The target was a bacterial acyl-CoA dehydrogenase C-terminal domain-containing protein.

Target sequence: MSAIKELFTEFYLASPRSALRTAAGYTRNPTRPCPHGGDNKASATEEWYILEAYGTLQSRLWAAEALADAAGAELARLLHAADRDSVTAQQRGEAAVRVAAAKQVAVDVGLEIGNRVFEVTGARATANTVGLDIFWRNIRTHSLHDPVAYKRREVGEYALLGRVPEASWYT

Starting nanobody binder, numbered sequentially along the chain: EVQLVESGGGLVQAGGSLRLSCAASGSTFYVLLMGWYRQAPGKQRVVVASITRSGRAEYSNSVKGRFTISRDNAKNTVYLQMNSLKPEDTAVYYCWLIDPFFNLYWGQGTQVTVSS

Computed backbone of the complex, before any changes:
């Protein structure tokens, strides 16, 4: 197996979770503590602003994952309805709203993580040989296949007006 | 590019068992939901089973108690253990997955034929 395939396998597993885990590994090992704090910290993991950033990003990740898992579970329940006529247009529309919400949150959180991991890994982490930028690129690329603004509109129409979209991806 | 490769189909007598597997490869965010559809000759595709990231499984009524779906998240692979097979289970079985952005990916299918 060539080194090229091994390299692509590593980059092909990109996700907001993987981005944060990879960044955390970098922060623990080569990232240097800030020299401006007036103390001699042993590692970046002792920096309060780095700990605060990881707390924020981890919490955002868990929120996005929880929302996506809930939307996926609701979609799974509707996909398995024994009778196609037992699932109403309203039920499909409400599931579509949950999916739309999960999609736009996943994009927002993923891009936030992909961008902000550099706040906690330092300038050397931007080097191509480290590869942290590939997570942002992959998330950005996936997000451009389906405009997030339309998903926000679908959720807003439900939240404000009680409207549901037509849900037709089932077929 | 995400690719789905199904295997495990074949010919089996009624009452027998088969195990389907489907491996996902390529550029994939973590897999949110995986599952199986089937399409019998002359009929529409119907969902058979799905499994969430945490392992929560859902089944159509026609296969409950006979089929078991499972997944290996480290390998991005989903399995369908099909027991007590009936001629009505004869179909092309397609695996599918949904990524965290709710993009749907679809396999090429594997034939399952259950003889009387």
């Amino acid at each position: 197996m060539s080194a090229i395939k091994e390299l692509f396998t590593e980059f092909y597993l990109a996700s907001p979770r993987s981005a944060l885990r990879t960044a955390a590994g970098y922060t623990r090992n080569p990232t240097r503590p800030c020299p401006h704090g007036g103390d001699n910290k042993a590692s970046a993991t002792e920096e309060w602003y780095i700990l605060e950033a990881y707390g924020t990003l981890q919490s955002r990740l868990w929120a996005a994952e929880a929302l996506a898992d809930a939307a996926g579970a609701e979609l799974a329940r509707l996909l398995h309805a024994a009778d196609r006529d037992s699932v109403t247009a309203q039920q499909r529309g409400e599931a579509a709203v949950r999916v739309a919400a999960a999609k736009q949150v996943a994009v927002d959180v993923g891009l936030e993580i992909g961008n902000r991991v550099f706040e906690v890994t330092g300038a050397r982490a931007t080097a191509n040989t480290v590869g942290l930028d590939i997570f942002w690129r992959n998330i950005r690329t996936h997000s451009l296949h389906d405009p997030v603004a339309y998903k926000r509109r679908e959720v807003g129409e439900y939240a404000l007006l009680g409207r549901v979209p037509e849900a037709s991806w089932y077929t | 590019e995400v690719q789905l490769v199904e295997s495990g189909g074949g010919l089996v007598q009624a009452g027998g068992s088969l195990r389907l597997s489907c491996a996902a490869s390529g550029s994939t965010f973590y897999v949110l939901l995986m599952g199986w559809y089937r399409q019998a000759p002359g009929k529409q595709r119907v969902v058979v089973a799905s499994i969430t990231r945490s392992g929560r499984a859902e089944y159509s009524n026609s296969v409950k108690g006979r089929f078991t779906i499972s997944r290996d998240n480290a390998k991005n692979t989903v399995y369908l253990q099909m027991n007590s097979l009936k001629p009505e289970d004869t179909a092309v079985y397609y695996c599918w997955l949904i990524d965290p952005f709710f993009n749907l990916y679809w396999g090429q299918g594997t034939q399952v034929t259950v003889s009387s």

All structures and effects described here were predicted, and none came from binding measurements.

The first trial introduced Y30R in CDR1, where the binder's tyrosine had packed against target E65. The mutation was predicted to boost binding and became the running best. In a shifted pose, R30 kept the E65 contact and formed salt bridges with target E65 and D69, while binder R53 lost its bridge to D69. A positive charge at this acidic patch probably outweighed the cost of approaching target R17.

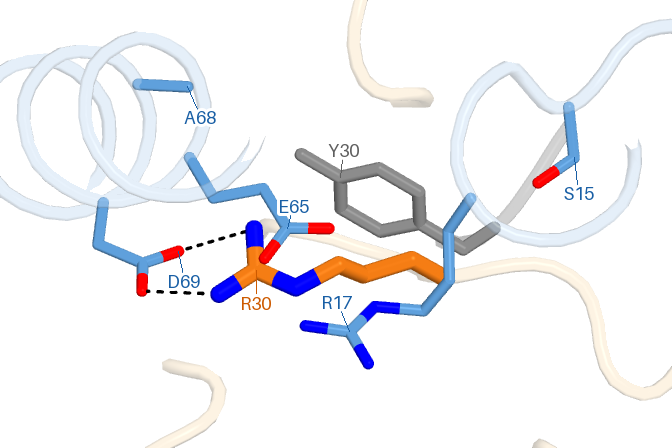
Y30R is shown with the old side chain in gray, the new one in orange and target residues, including R17, E65 and D69, in blue. In every panel, a dashed line is a polar contact in that particular model; a bond that most other predictions lack is treated as absent in the text.

Trial 2 combined R56I/N103Y. Binder R56, in CDR2, lay near the like-charged target R77, and N103, in CDR3, grazed target H142 and H145. Predicted affinity was essentially unchanged, and neither mutation was kept. I56 made no steady contact, whereas Y103 packed against target K103, H142 and H145 and hydrogen-bonded to D146 and the H142 backbone. These gains may have been offset as binder S60 and N61 lost backbone hydrogen bonds to target H80 and D83.

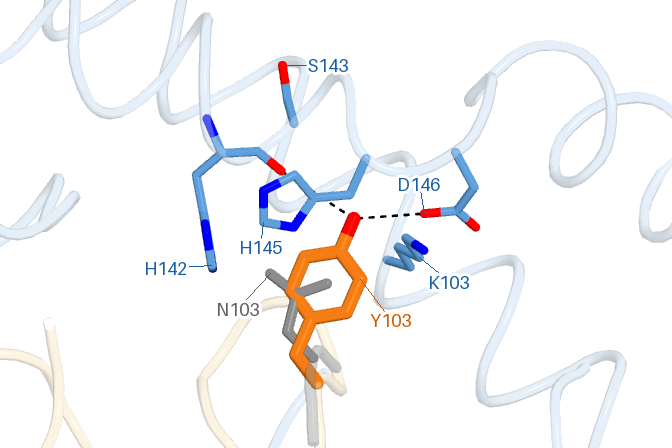
N103Y is shown with target K103, H142, H145 and D146.

Trial 3 tested S50P/D99Y/P100L/F102L. Binder S50, in CDR2, hydrogen-bonded to target H80 through both backbone and side chain. In CDR3, D99 brushed target F11 and H142, P100 brushed A106, and F102 rested on A68, A71, V99 and A102. Predicted affinity was far lower, and no reliable pose emerged. Proline lacks serine's hydrogen-bond donors and leucine offers less surface than phenylalanine, but the loss could not be assigned to any one mutation.

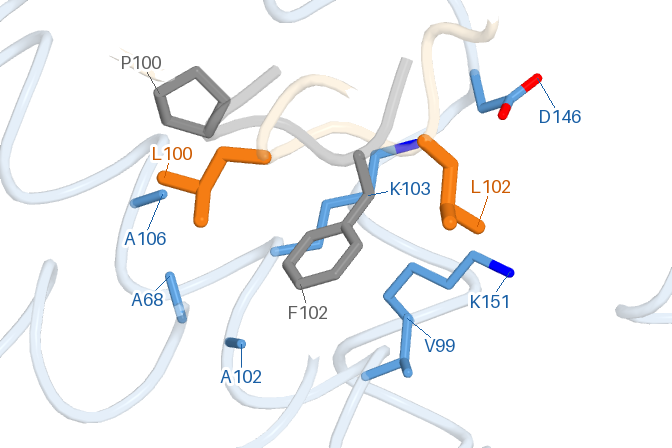
F102L and P100L are overlaid on the earlier design's pose, with target A68, V99, A102 and A106.

Trial 4 made D99N alone, neutralizing the CDR3 aspartate that lightly touched target F11 and H142. This was predicted to diminish binding and was not kept. N99 had no steady contact, and the pose shifted: binder R53 replaced R30 in the salt bridge to target D69, and binder E58 came away from target A76 and R77. The effect was probably indirect, perhaps through the shape of the loop.

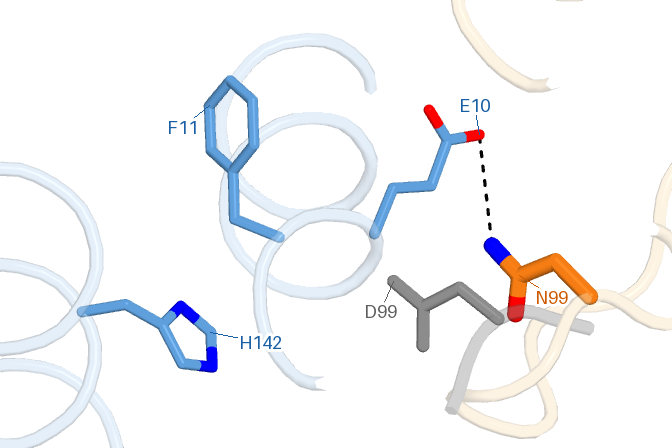
D99N is shown with target E10, F11 and H142.

In trial 5, Y59S replaced a CDR2 tyrosine that made only marginal contact with target H80. The result was a far lower predicted affinity. The variant could not be placed reliably on the target, and so small an original contact did not explain the loss.

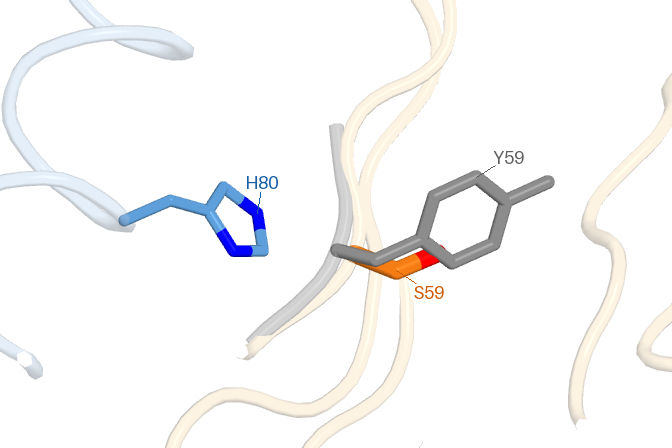
Y59S is overlaid on the earlier design's pose beside target H80.

Trial 6 paired Y59L/F102L, changing the binder's tyrosine near target H80 and its phenylalanine on target A68, A71, V99 and A102. The pair was predicted to diminish binding sharply, and the model gave no dependable pose. A smaller side chain may have covered that nonpolar patch less well, although either mutation could have been responsible.

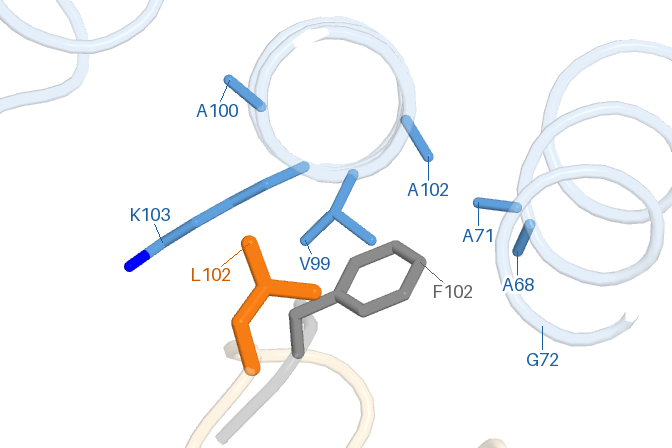
F102L is shown with target A68, A71, V99 and A102.

Trial 7 isolated Y59L, at the edge of the contact with target H80. Predicted affinity was again far lower, with the pose unresolved. Y59L was thus sufficient for a large loss in this background, and the preceding trial said little about F102L itself.

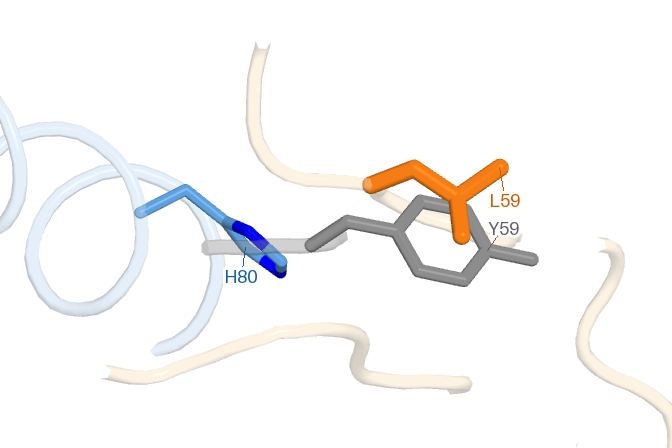
Y59L is shown beside target H80.

Trial 8 introduced G26S/L33W/T52K/R56G. In CDR1, G26 had no steady contact and L33 packed against target L75 and A76. In CDR2, T52 sat on target A73 and R56 lay near R77. Together the mutations were predicted to diminish binding greatly, leaving no trustworthy pose. Tryptophan and lysine may have been too large for positions so close to the target helix, though neither was tested alone.

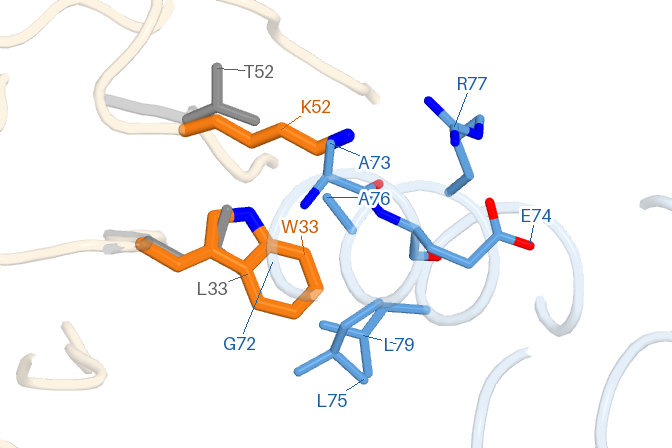
L33W and T52K are overlaid on the earlier design's pose, with target A73, L75, A76 and R77.

Trial 9 made L32Q/Y105M, where L32 in CDR1 had packed against target A68 and Y105 in CDR3 against target F11. Predicted affinity fell steeply, and the binding mode was uncertain. A polar amide against alanine and the loss of an aromatic partner for F11 were both plausible causes.

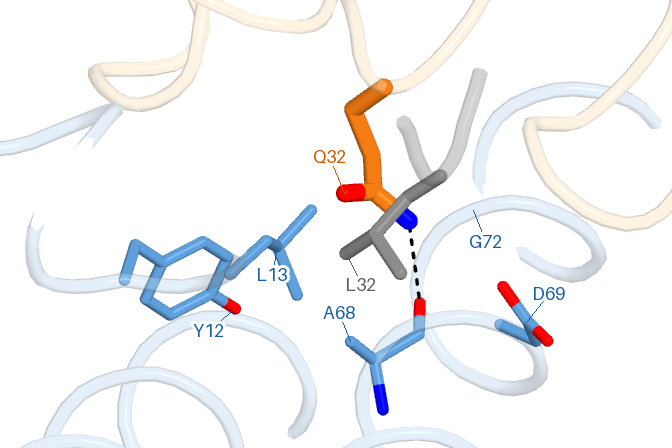
L32Q is shown with target A68, D69 and G72.

In trial 10, Y59T put a small, branched residue in place of the binder tyrosine that grazed target H80. It was predicted to diminish binding severely and yielded no reliable pose. Serine, leucine and threonine had now behaved alike, suggesting that this version of the binder depended on Y59 for something the contacts did not reveal.

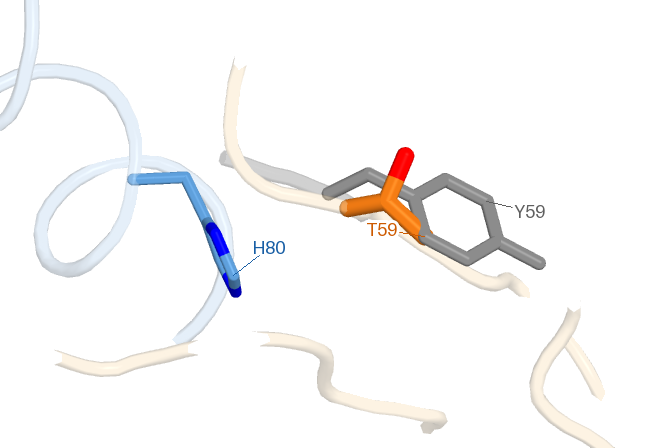
Y59T is overlaid on the earlier design's pose beside target H80.

Trial 11 combined L97G/F101L in CDR3. L97 had no steady target contact, while F101 packed among target P16, A106, V107 and H142. For this variant, predicted affinity was much lower and no pose could be trusted. Leucine may have underfilled the site of the ring, or glycine may have loosened the base of the loop.

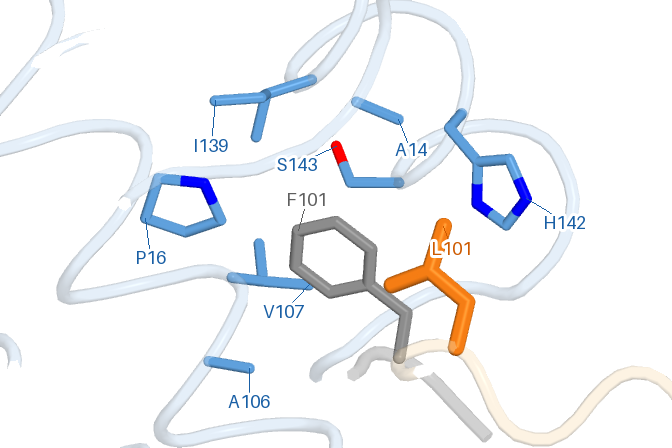
F101L is shown with target P16, A106, V107 and H142.

Trial 12 tested S50Y at the CDR2 serine that packed against and hydrogen-bonded to target H80. A large drop in affinity was predicted, with no credible pose. The bulky ring probably could not fit where serine had met the histidine, a reading consistent with the loss seen in the variant containing S50P.

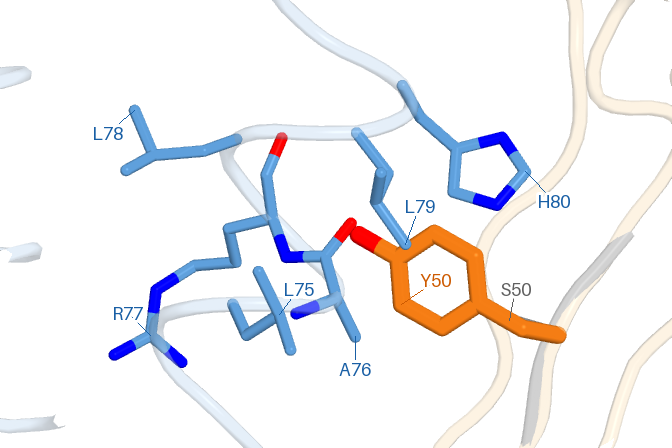
S50Y is overlaid on the earlier design's pose, with target A76, L79 and H80.

Trial 13 made P100I/N103D in CDR3, where P100 had only skimmed target A106 and N103 had skimmed H142 and H145. Predicted affinity was higher, and both mutations entered the running best. The pose shifted, I100 packed against target E65 and A68, and binder L33 and F102 each gained contact with target G72. D103 lightly touched target F8, T9 and H142. Closer nonpolar packing along the helix was a likely reason, although the mutations were not separated.

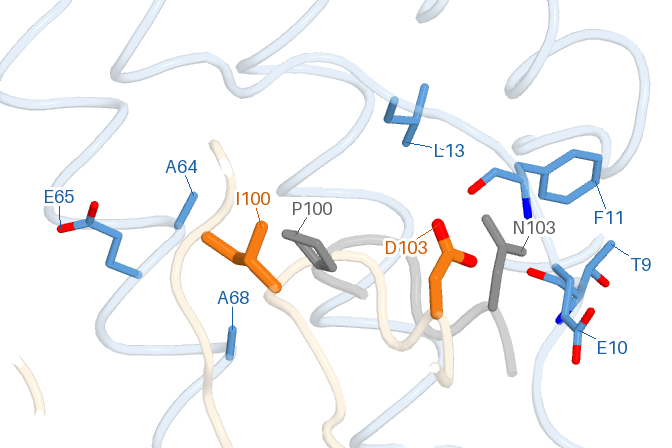
P100I and N103D are shown with target T9, F11, E65 and A68.

Trial 14 introduced G26S/T28D in CDR1. G26 had no steady contact, and T28 lay loosely against target L13, A14 and S15. The pair was predicted to boost binding and became part of the running best. D28 hydrogen-bonded to target S15, while S26 only brushed F11, Y12 and L13. As the pose moved, binder F29 reached target R17, R30 traded its E65 and D69 salt bridges for packing on S15, and R53 bridged to D69. Aspartate, a good hydrogen-bond acceptor, may have suited this target loop, but its contribution was not isolated.

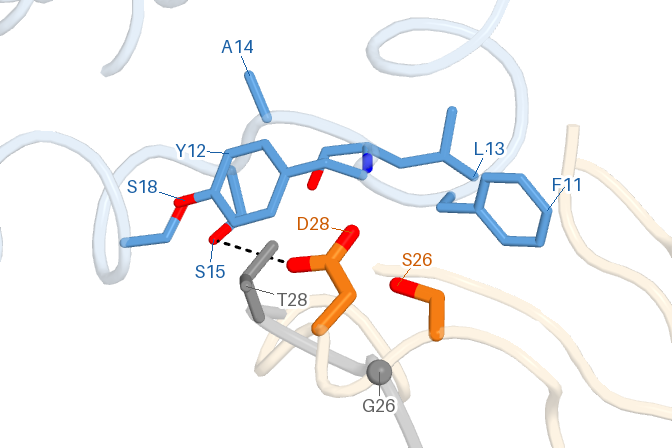
T28D and G26S are shown with target Y12, L13, A14 and S15.

Trial 15 combined S26G/L32I/Y59L/D99T. Binder S26 brushed target F11, Y12 and L13, L32 packed against A68, Y59 grazed H80, and D99 by now had no steady contact. Predicted affinity was higher, and this variant became the running best. The restored G26 formed a backbone-to-backbone hydrogen bond with target Y12, as did D28, which also gained bonds to A14 and S15. I32 packed against target A68 and D69, L59 still grazed H80, and T99 had no steady partner. The recently gained contacts of binder F29 with R17, R30 with S15 and R53 with D69 were lost.

Glycine's flexibility may have let CDR1 pair more closely with the target loop, though no mutation could be credited alone. Y59L was accommodated here despite its earlier predicted cost, so its effect apparently depended on the surrounding sequence.

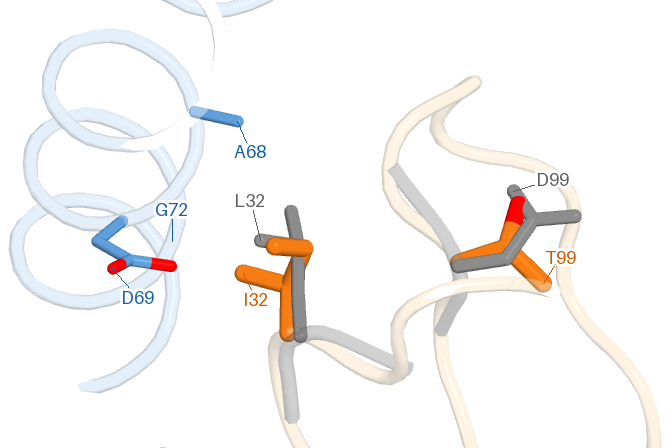
L32I and D99T are shown with target A68, D69 and G72.

Trial 16 tested L33I/R53S. L33, in CDR1, packed against target A76, and R53, in CDR2, barely reached target D69. These mutations were predicted to diminish binding markedly and were not kept. I33 packed against target G72 instead of A76, S53 hydrogen-bonded to D69, and binder N61 met target R84. Meanwhile, binder G26 and D28 lost their backbone bonds to target Y12, and D28 lost its bond to A14. The new local contacts probably did not compensate for loosening CDR1 from that loop.

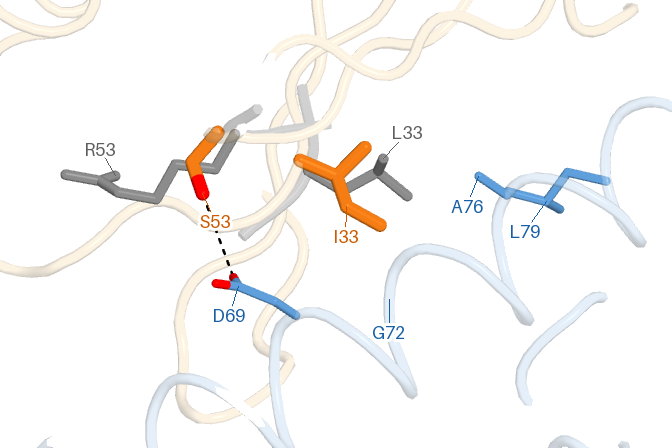
L33I and R53S are shown with target D69, G72, A76 and L79.

The best design overall came from trial 15 and carried T28D/Y30R/L32I/Y59L/D99T/P100I/N103D. Its predicted affinity was far higher than that of the starting nanobody, and its interface was modelled with confidence. In that model, binder R30 again formed salt bridges with target E65 and D69, and D103 hydrogen-bonded to target H142.

Final sequence: EVQLVESGGGLVQAGGSLRLSCAASGSDFRVILMGWYRQAPGKQRVVVASITRSGRAELSNSVKGRFTISRDNAKNTVYLQMNSLKPEDTAVYYCWLITIFFDLYWGQGTQVTVSS

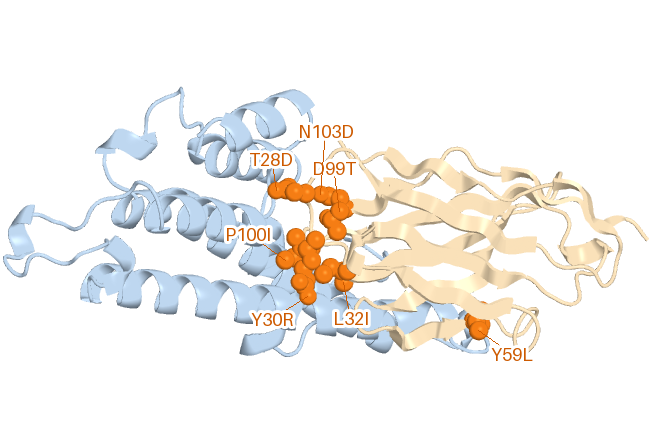
The final complex is shown with the target in pale blue, the binder in pale orange and the side chains that differ from the start as orange spheres.

The predictions favored a binder that held both the target's Y12–S18 stretch and its neighboring helices. In CDR1, this meant glycine at 26 and aspartate at 28 for hydrogen bonding along that stretch, with S27 and F29 packed against target Y12. Arginine at 30 complemented target E65 and D69, and was the only gain traced to a single mutation. Along the same helix, the favored binder residues were aliphatic: I32 and I100 on target A68, and L33 on A76. The aromatic binder residues F101 and F102 covered the largely nonpolar surfaces around target A106 and V107 and around A71, V99 and A102, respectively. A small hydrogen-bonding serine at binder position 50 suited target H80.

The predictions argued against tyrosine at binder position 50 and, less conclusively because other mutations accompanied them, against proline at 50, glutamine at 32, tryptophan or isoleucine at 33, lysine at 52 and leucine at 101 or 102. Binder positions 59 and 99 called for caution despite their minimal contacts, since single mutations there lowered predicted affinity while the best design differed from the start at both.